A tryptophan in an exposed strand, with an aspartate and a glutamate close on either side, marks this site on a Regulator of ribonuclease activity B domain-containing protein from Alphaproteobacteria. The binder is a 69-residue miniprotein. All structures and binding outcomes here are predictions, with no affinity measurements behind them.

Target sequence: MFGLFKKKSASPKNDGVRKALAAHGDDGTLVRHVIHFAYPLDDRDPGDKDAARAIVNDEIEVTYTETDDSPGIVFEHYREVASGGFDDLTNRLEDRLATIGWDYDGWECAVATGVQE

Starting binder: MKKKEIYKIEKDFILRGKRKYNAGFLVKESDDNKISAYLILIDENGKEFISAPGKRSIKKFLELAKKLQ

This is the structural model for those sequences.
Amino acid sequence: MFGLFKKKSASPKNDGVRKALAAHGDDGTLVRHVIHFAYPLDDRDPGDKDAARAIVNDEIEVTYTETDDSPGIVFEHYREVASGGFDDLTNRLEDRLATIGWDYDGWECAVATGVQE
Amino acid sequence: MKKKEIYKIEKDFILRGKRKYNAGFLVKESDDNKISAYLILIDENGKEFISAPGKRSIKKFLELAKKLQ
């Protein structure tokens, strides 16, 4: 369906980061280290980390950073951050984690300026 | 870009997880009724990271910035 859609920004937050990366000469297309953060909404009940990890594992393959002293989970992988697929991923993580009382608290990545060509 | 606000922390702090940063900048931008925010974070090794924070992290950053002045 041409012209019919909600093809505006799928992730205004991710658009902001991509603008910042571009200001550093990074268009987001290179594979780089990406780290994600999620926490239970209620800190008094740390929730079910296994359930949160199951949701994440169903969406992507990641490595978990040890967080014994934290109620949340930290998970990381390597990928580009410019694609619609990345925006779909972060949106789905937010939506799905919310169903079990968890808050997807964003992501961060290193600036990647591939000068070796 | 209608409005751009920058908040900063220039002391050691922890925002999310256990990662320690030596400096941080929260940039808030308004455009067409949409507010977006991102973080520039410098870790203990001086490496720069760009972050898409959630609401919880934004609130915590602002509280730390006021507390640490």

At the start, the binder's fourth strand pairs with the target strand that runs through W107, E108 and C109. Binder loop residues R16, R19 and Y21 reach the target's E108, while binder G54 and S57 hydrogen-bond to its D105. Each variant is made from the parent, the best design so far, and compared with it. Mutations are always in the binder.

Q: What does I58R do in the binder's helix?

A: Predicted binding is about the same, and the parent stays. Neither the isoleucine nor the arginine makes steady contact with the target, so the new positive charge has no lasting partner there.

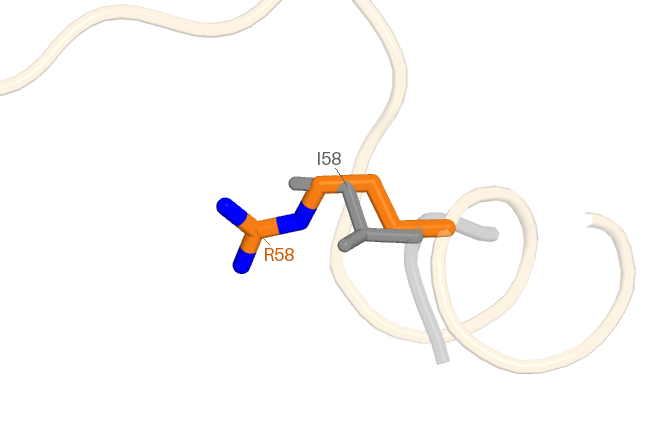
I58R, with the old side chain in gray and the new in orange; target residues would be blue, but none is close enough to be drawn. Here and below, any dashes link polar atoms that lie close in one sampled model; some don't hold up in repeat predictions, and the text doesn't count them.

Q: And K67E, near the end of that helix?

A: It is expected to enhance affinity, and the variant becomes the parent. Position 67 has no steady target contact with either charge, so contacts do not explain the gain. An effect on the binder's own helix or overall charge is possible.

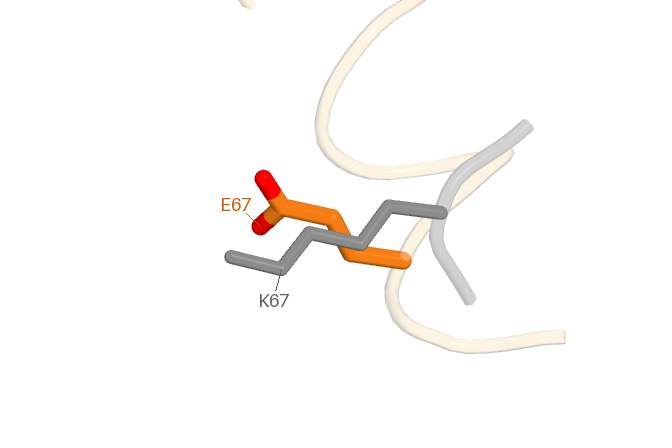
K67E, with no target residue near enough to show.

Q: What happens with A52P in the fourth strand?

A: The modelled interface holds level, and the mutation is not kept. Alanine packs on the target's W107 and shares a backbone hydrogen bond with it. Proline, which has no amide hydrogen, loses that bond but lies against target K13, V17 and W107. The extra packing may offset the loss.

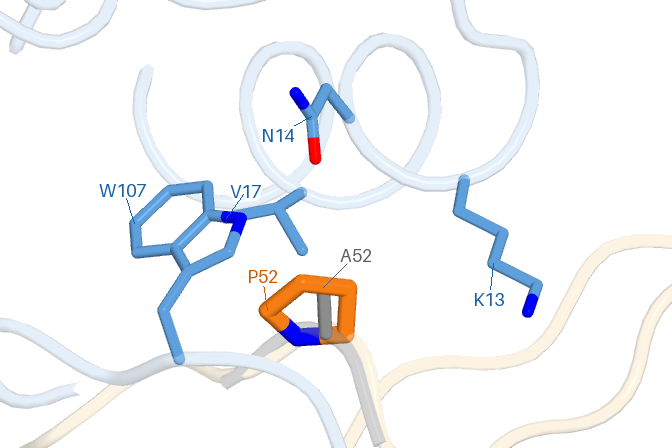
A52P with target K13, N14, V17 and W107.

Q: How do I50L and S51F fare together in the same strand?

A: The variant is predicted to bind much worse and is dropped. Leucine keeps the backbone bond to target C109 and the contact with L21, but trades V17 and V111 for A20. Phenylalanine still touches target E108 but loses serine's hydrogen bond to the W107 backbone. Branched isoleucine may suit the strand better, or the ring may be too bulky; the pair cannot separate these explanations.

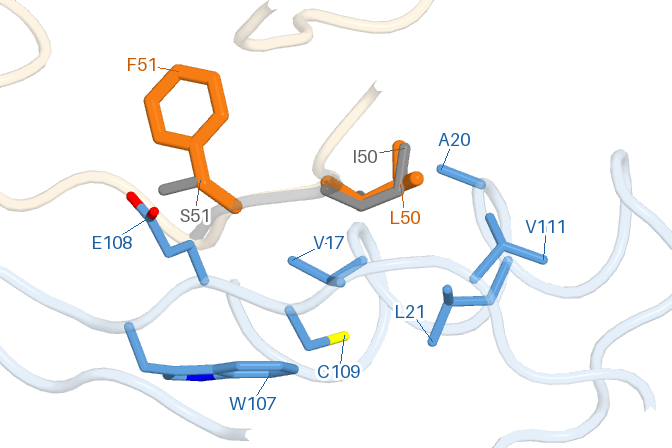
I50L and S51F with target V17, A20, L21, W107, E108, C109 and V111.

Q: What comes of L39I with E48D?

A: This is a better predicted binder, and both mutations carry forward. Position 39, in the third strand, has no steady target contact before or after. At 48, the shorter aspartate keeps the hydrogen bond to target H24 and adds packing and a backbone bond with V111. Longer strand pairing plausibly outweighs losses such as binder R19's salt bridge to target E108, though neither mutation is tested alone.

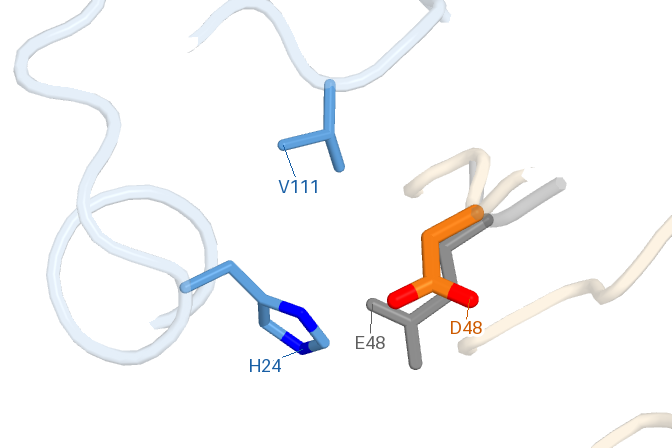
E48D with target H24 and V111.

Q: What about I35K and Y38H, both in the third strand?

A: The modelled interface deteriorates sharply, so the parent stands. Histidine retains tyrosine's contact with target A20 and adds G16, while binder R56 loses its contacts with target Y39 and D105. Position 35 has no steady target contact in either form. Replacing a hydrophobic strand residue with lysine could unsettle the binder's fold, but that is an inference.

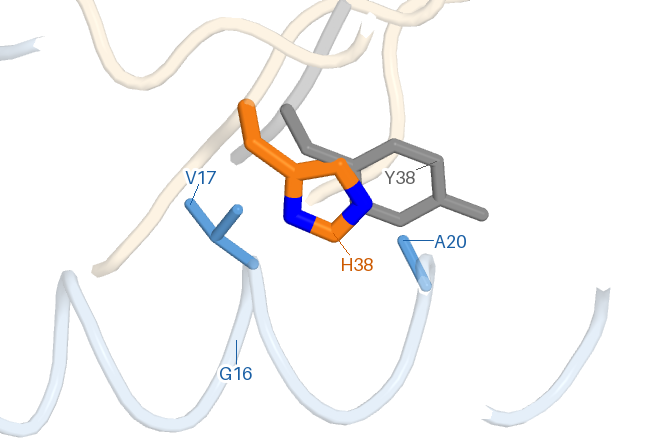
Y38H with target G16, V17 and A20.

Q: How does the binder's loop respond to R16W and K18T?

A: The pair is expected to reduce affinity and is set aside. Arginine 16 packs on target F37, hydrogen-bonds to the D105 backbone and forms salt bridges with D105 and E108. Tryptophan lies on target F37 and Y39 but supplies none of those polar links. Threonine 18 only grazes target T65, where lysine rested on T67. Losing positive charge beside an acidic strand is a likely cause.

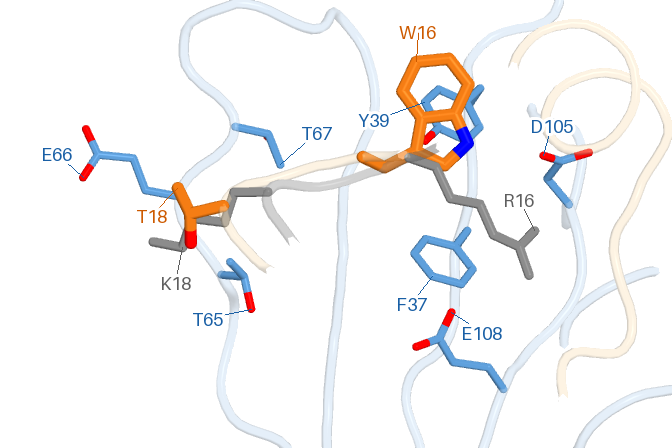
R16W and K18T with target F37, Y39, T65, T67, D105 and E108.

Q: What if the fourth strand takes D48F, F49L and S51D at once?

A: Predicted affinity hardly moves, and none is retained. Phenylalanine 48 gives up the bonds to target H24 and V111, leucine 49 still covers C109 and A110, and aspartate 51 puts a negative charge next to E108. These look costly, but binder R19 regains its salt bridge with target E108 and binder R16 adds packing on Y39, which may compensate.

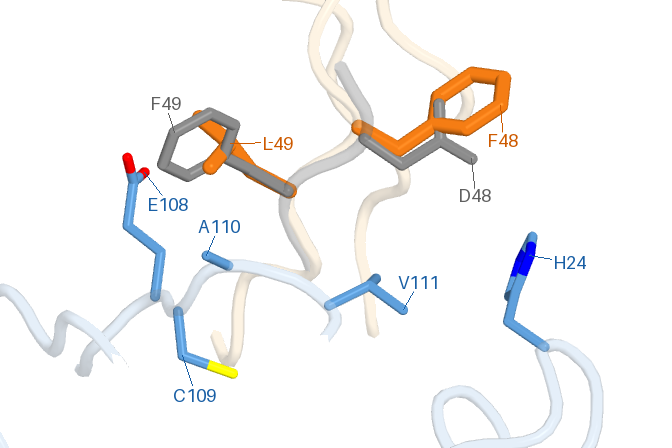
D48F and F49L with target H24, E108, C109, A110 and V111.

Q: What is the effect of R19K, Y21D and Y38F?

A: The result is a far poorer predicted binder, and it is discarded. In the loop, position 19 loses its packing on target I35, and position 21 its hydrogen bond to E108. Phenylalanine 38 meets target A20 just as tyrosine does, so the loop mutations are the likelier cause. New salt bridges from binder K18 and K20 to target E76 and E108 do not make up the difference.

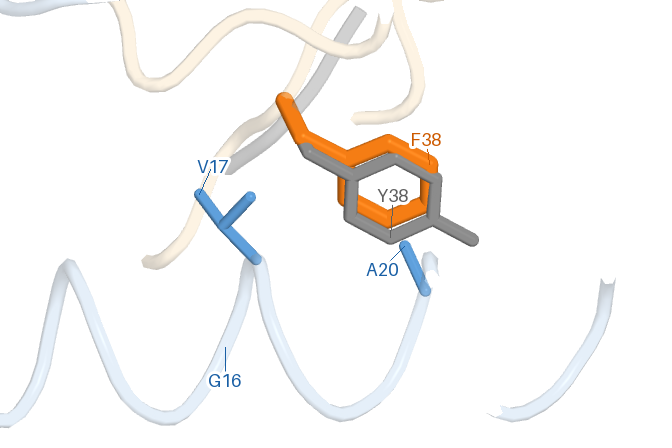
Y38F with target G16, V17 and A20.

Q: What does N33D change in the loop before the third strand?

A: Very little in predicted binding, so the parent remains. Neither the amide nor the similarly sized acid engages the target steadily. Binder R56 gains a salt bridge to target D43, with no evident benefit.

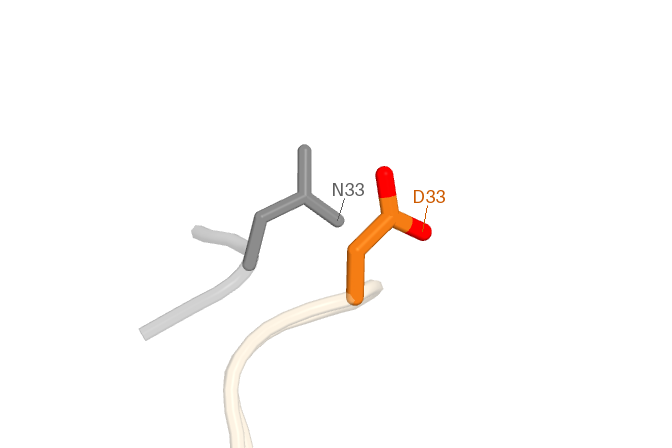
N33D, with the old binder laid onto the new pose and no target residue close enough to draw.

Q: How does the combination of A23E, K28L and Y38H perform?

A: The modelled interface improves, and this variant becomes the parent. Positions 23 and 28, in the second strand, make no steady target contact, and histidine 38 packs on target A20 as tyrosine does. Elsewhere, binder L41 and S51 settle against target E108, and binder R56 pairs with target D43. The binder may sit slightly differently, but no single mutation can take credit. Since Y38H is tolerated here, I35K becomes the stronger suspect in their earlier pairing.

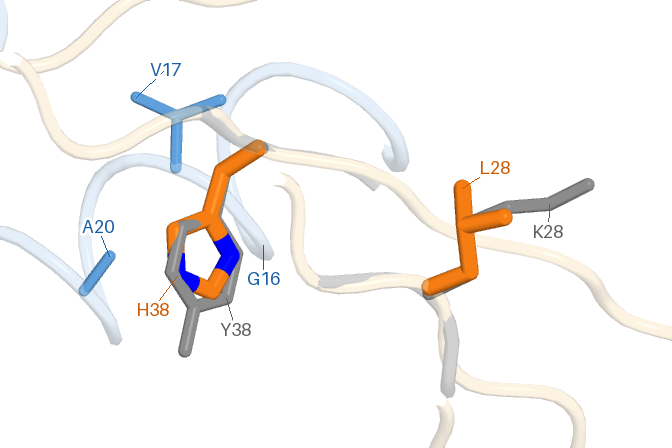
Y38H and K28L with target G16, V17 and A20.

Q: What follows from F25Y together with N33D?

A: The variant is predicted to bind about as well as the parent and is not adopted. The added hydroxyl in the second strand and the added loop charge find no steady target partners, and the original residues have none either.

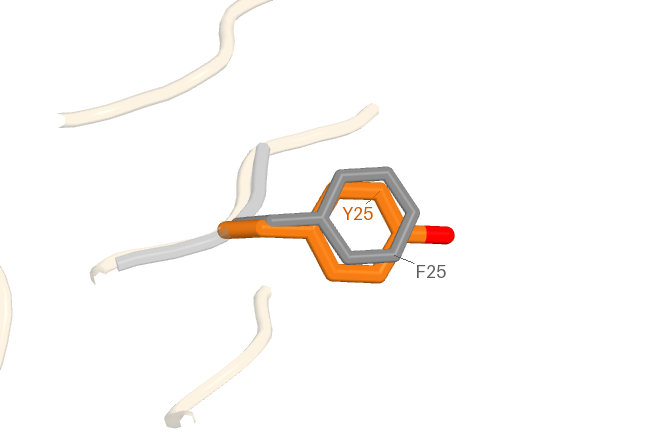
F25Y, with no target residue within drawing range.

Q: What do A37M, I50S and S51W do across the third and fourth strands?

A: They are expected to hurt greatly and are rejected. No reliable bound arrangement emerges, so new contacts cannot be described. In the parent, A37 only brushes target V17, I50 packs on L21 and V111, and S51 lies against E108. Serine removes hydrophobic bulk at 50, while methionine and tryptophan add bulk where small residues sit. Any of these could disrupt the pairing.

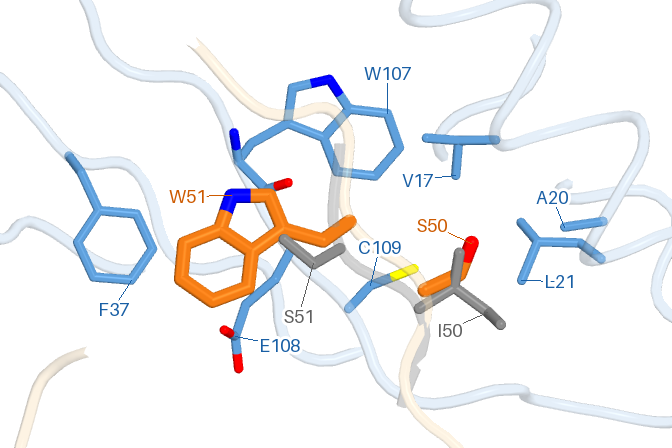
A37M's companion mutations, I50S and S51W, with target V17, A20, L21, F37, W107, E108 and C109.

Q: Where do Y21F, K47S and R56P lead?

A: To much weaker predicted binding, leaving the parent in place. Without its hydroxyl, residue 21 cannot hydrogen-bond to target E108. Proline 56, early in the helix, merely rests on target D105, losing arginine's packing on Y39, salt bridge with D43 and backbone hydrogen bond to D105. Lysine 47 has only glancing contact to lose, so the other two mutations probably matter more.

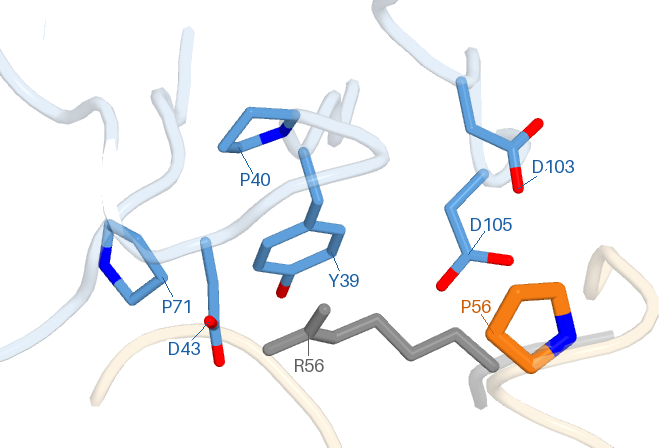
R56P with target Y39, P40, D43, P71, D103 and D105.

Q: What does F25Y do alone?

A: It leaves predicted affinity essentially unchanged and is not carried forward. As in the variant with N33D, neither aromatic ring has lasting contact with the target.

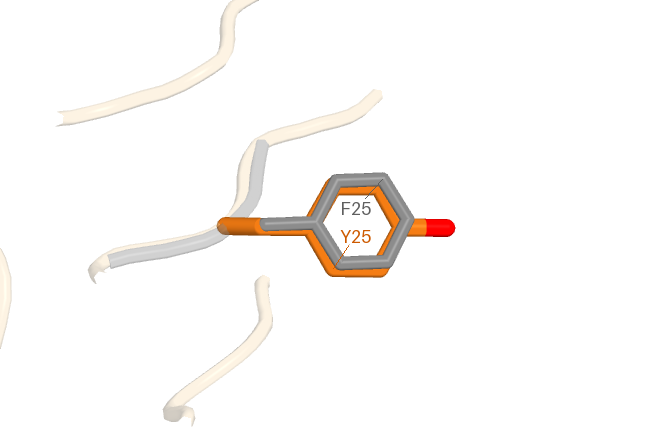
F25Y alone, with no target residue near enough to appear.

Q: And F49L by itself?

A: This variant is predicted to bind worse, so phenylalanine stays. Leucine still packs on target C109 and A110, but binder R16 loses its bonds to target D105 and W107, and binder L41 leaves target E108. The broader ring may help seat the binder. F49L causes no net loss alongside D48F and S51D in an earlier parent, so its cost seems to depend on context.

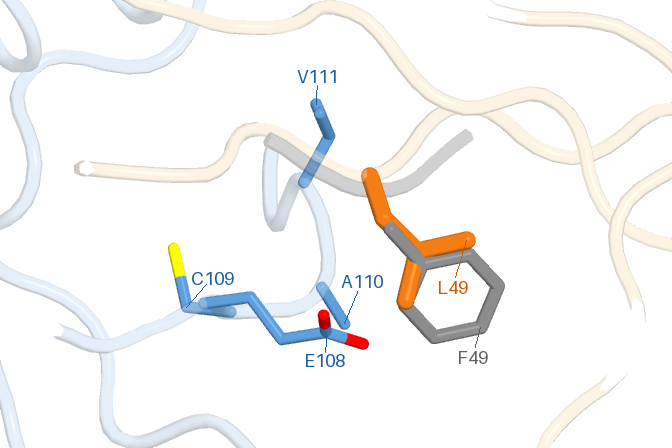
F49L with target E108, C109, A110 and V111.

Q: What happens with G54I and R56K, where the loop enters the helix?

A: The pair is expected to reduce affinity substantially and is not kept. Glycine's backbone hydrogen-bonds to target D105, whereas isoleucine only packs against it. Lysine preserves the charge at 56 yet loses target Y39, D43 and the bond to D105. A bulky residue at 54 could displace the turn, or lysine may simply be unable to reproduce arginine's contacts.

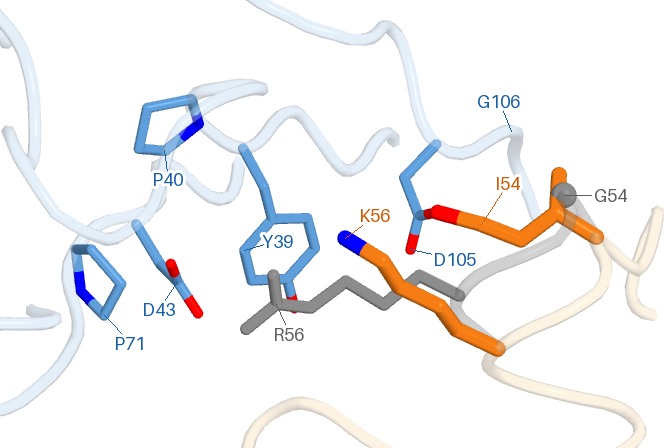
G54I and R56K with target Y39, P40, D43, P71, D105 and G106.

Q: What does G54P do in that loop?

A: The modelled interface deteriorates markedly, and the parent is retained. Proline touches target D105 but loses glycine's hydrogen bonds to it, and binder L41, D48 and S51 also shed contacts. This single mutation suggests that the close approach to D105 depends on glycine's small size, flexibility and free amide hydrogen.

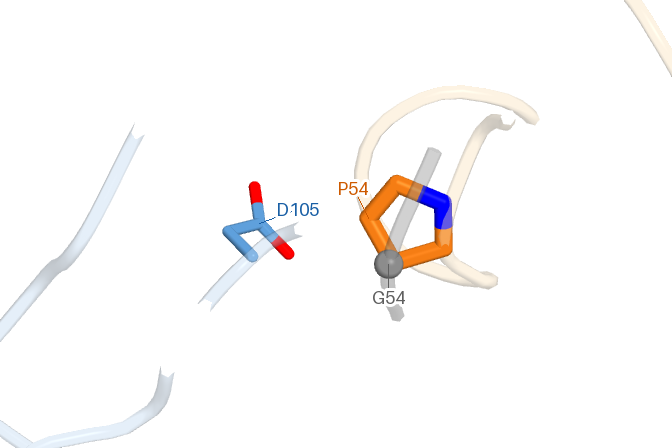
G54P with target D105.

The best design overall carries A23E, K28L, Y38H, L39I, E48D and K67E. It is predicted to bind far better than the start, with a confidently modelled interface.

Final binder: MKKKEIYKIEKDFILRGKRKYNEGFLVLESDDNKISAHIILIDENGKDFISAPGKRSIKKFLELAKELQ

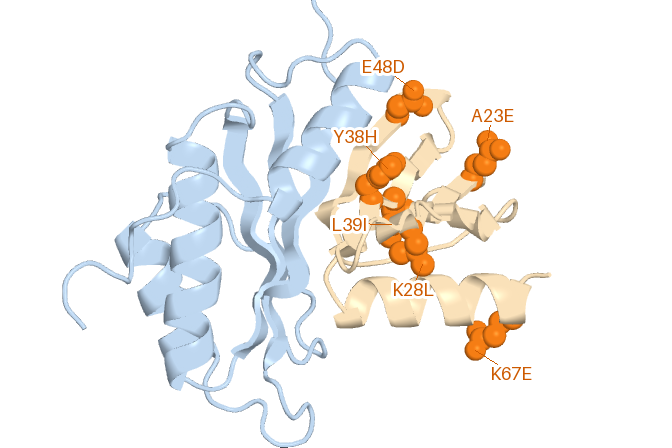
The final complex, with the target in pale blue, the binder in pale orange and side chains that differ from the start as orange spheres.

For this target, the predictions favor a binder strand paired along D105 to V111, with backbone bonds from binder positions 48, 50, 52 and 54. They favor isoleucine at 50 against target L21 and V111, phenylalanine at 49 over C109 and A110, and small residues at 51 and 52. Glycine at 54 is the clearest preference. Aspartate at 48 and histidine at 38 fit beside the target's helix, though both positions accept alternatives.

Around that strand, the predictions favor binder R16 bridging target D105 and E108, the hydroxyl of binder Y21 meeting target E108, and binder R56 reaching target Y39 and D43, although the evidence comes from combined mutations. On the same terms, they argue against large aromatics at 51, serine at 50, lysine at 35 and removing the arginines or that hydroxyl. Replacing G54 is the change most clearly disfavored. Positions away from the target also deserve attention, since K67E improves predicted binding without any steady contact.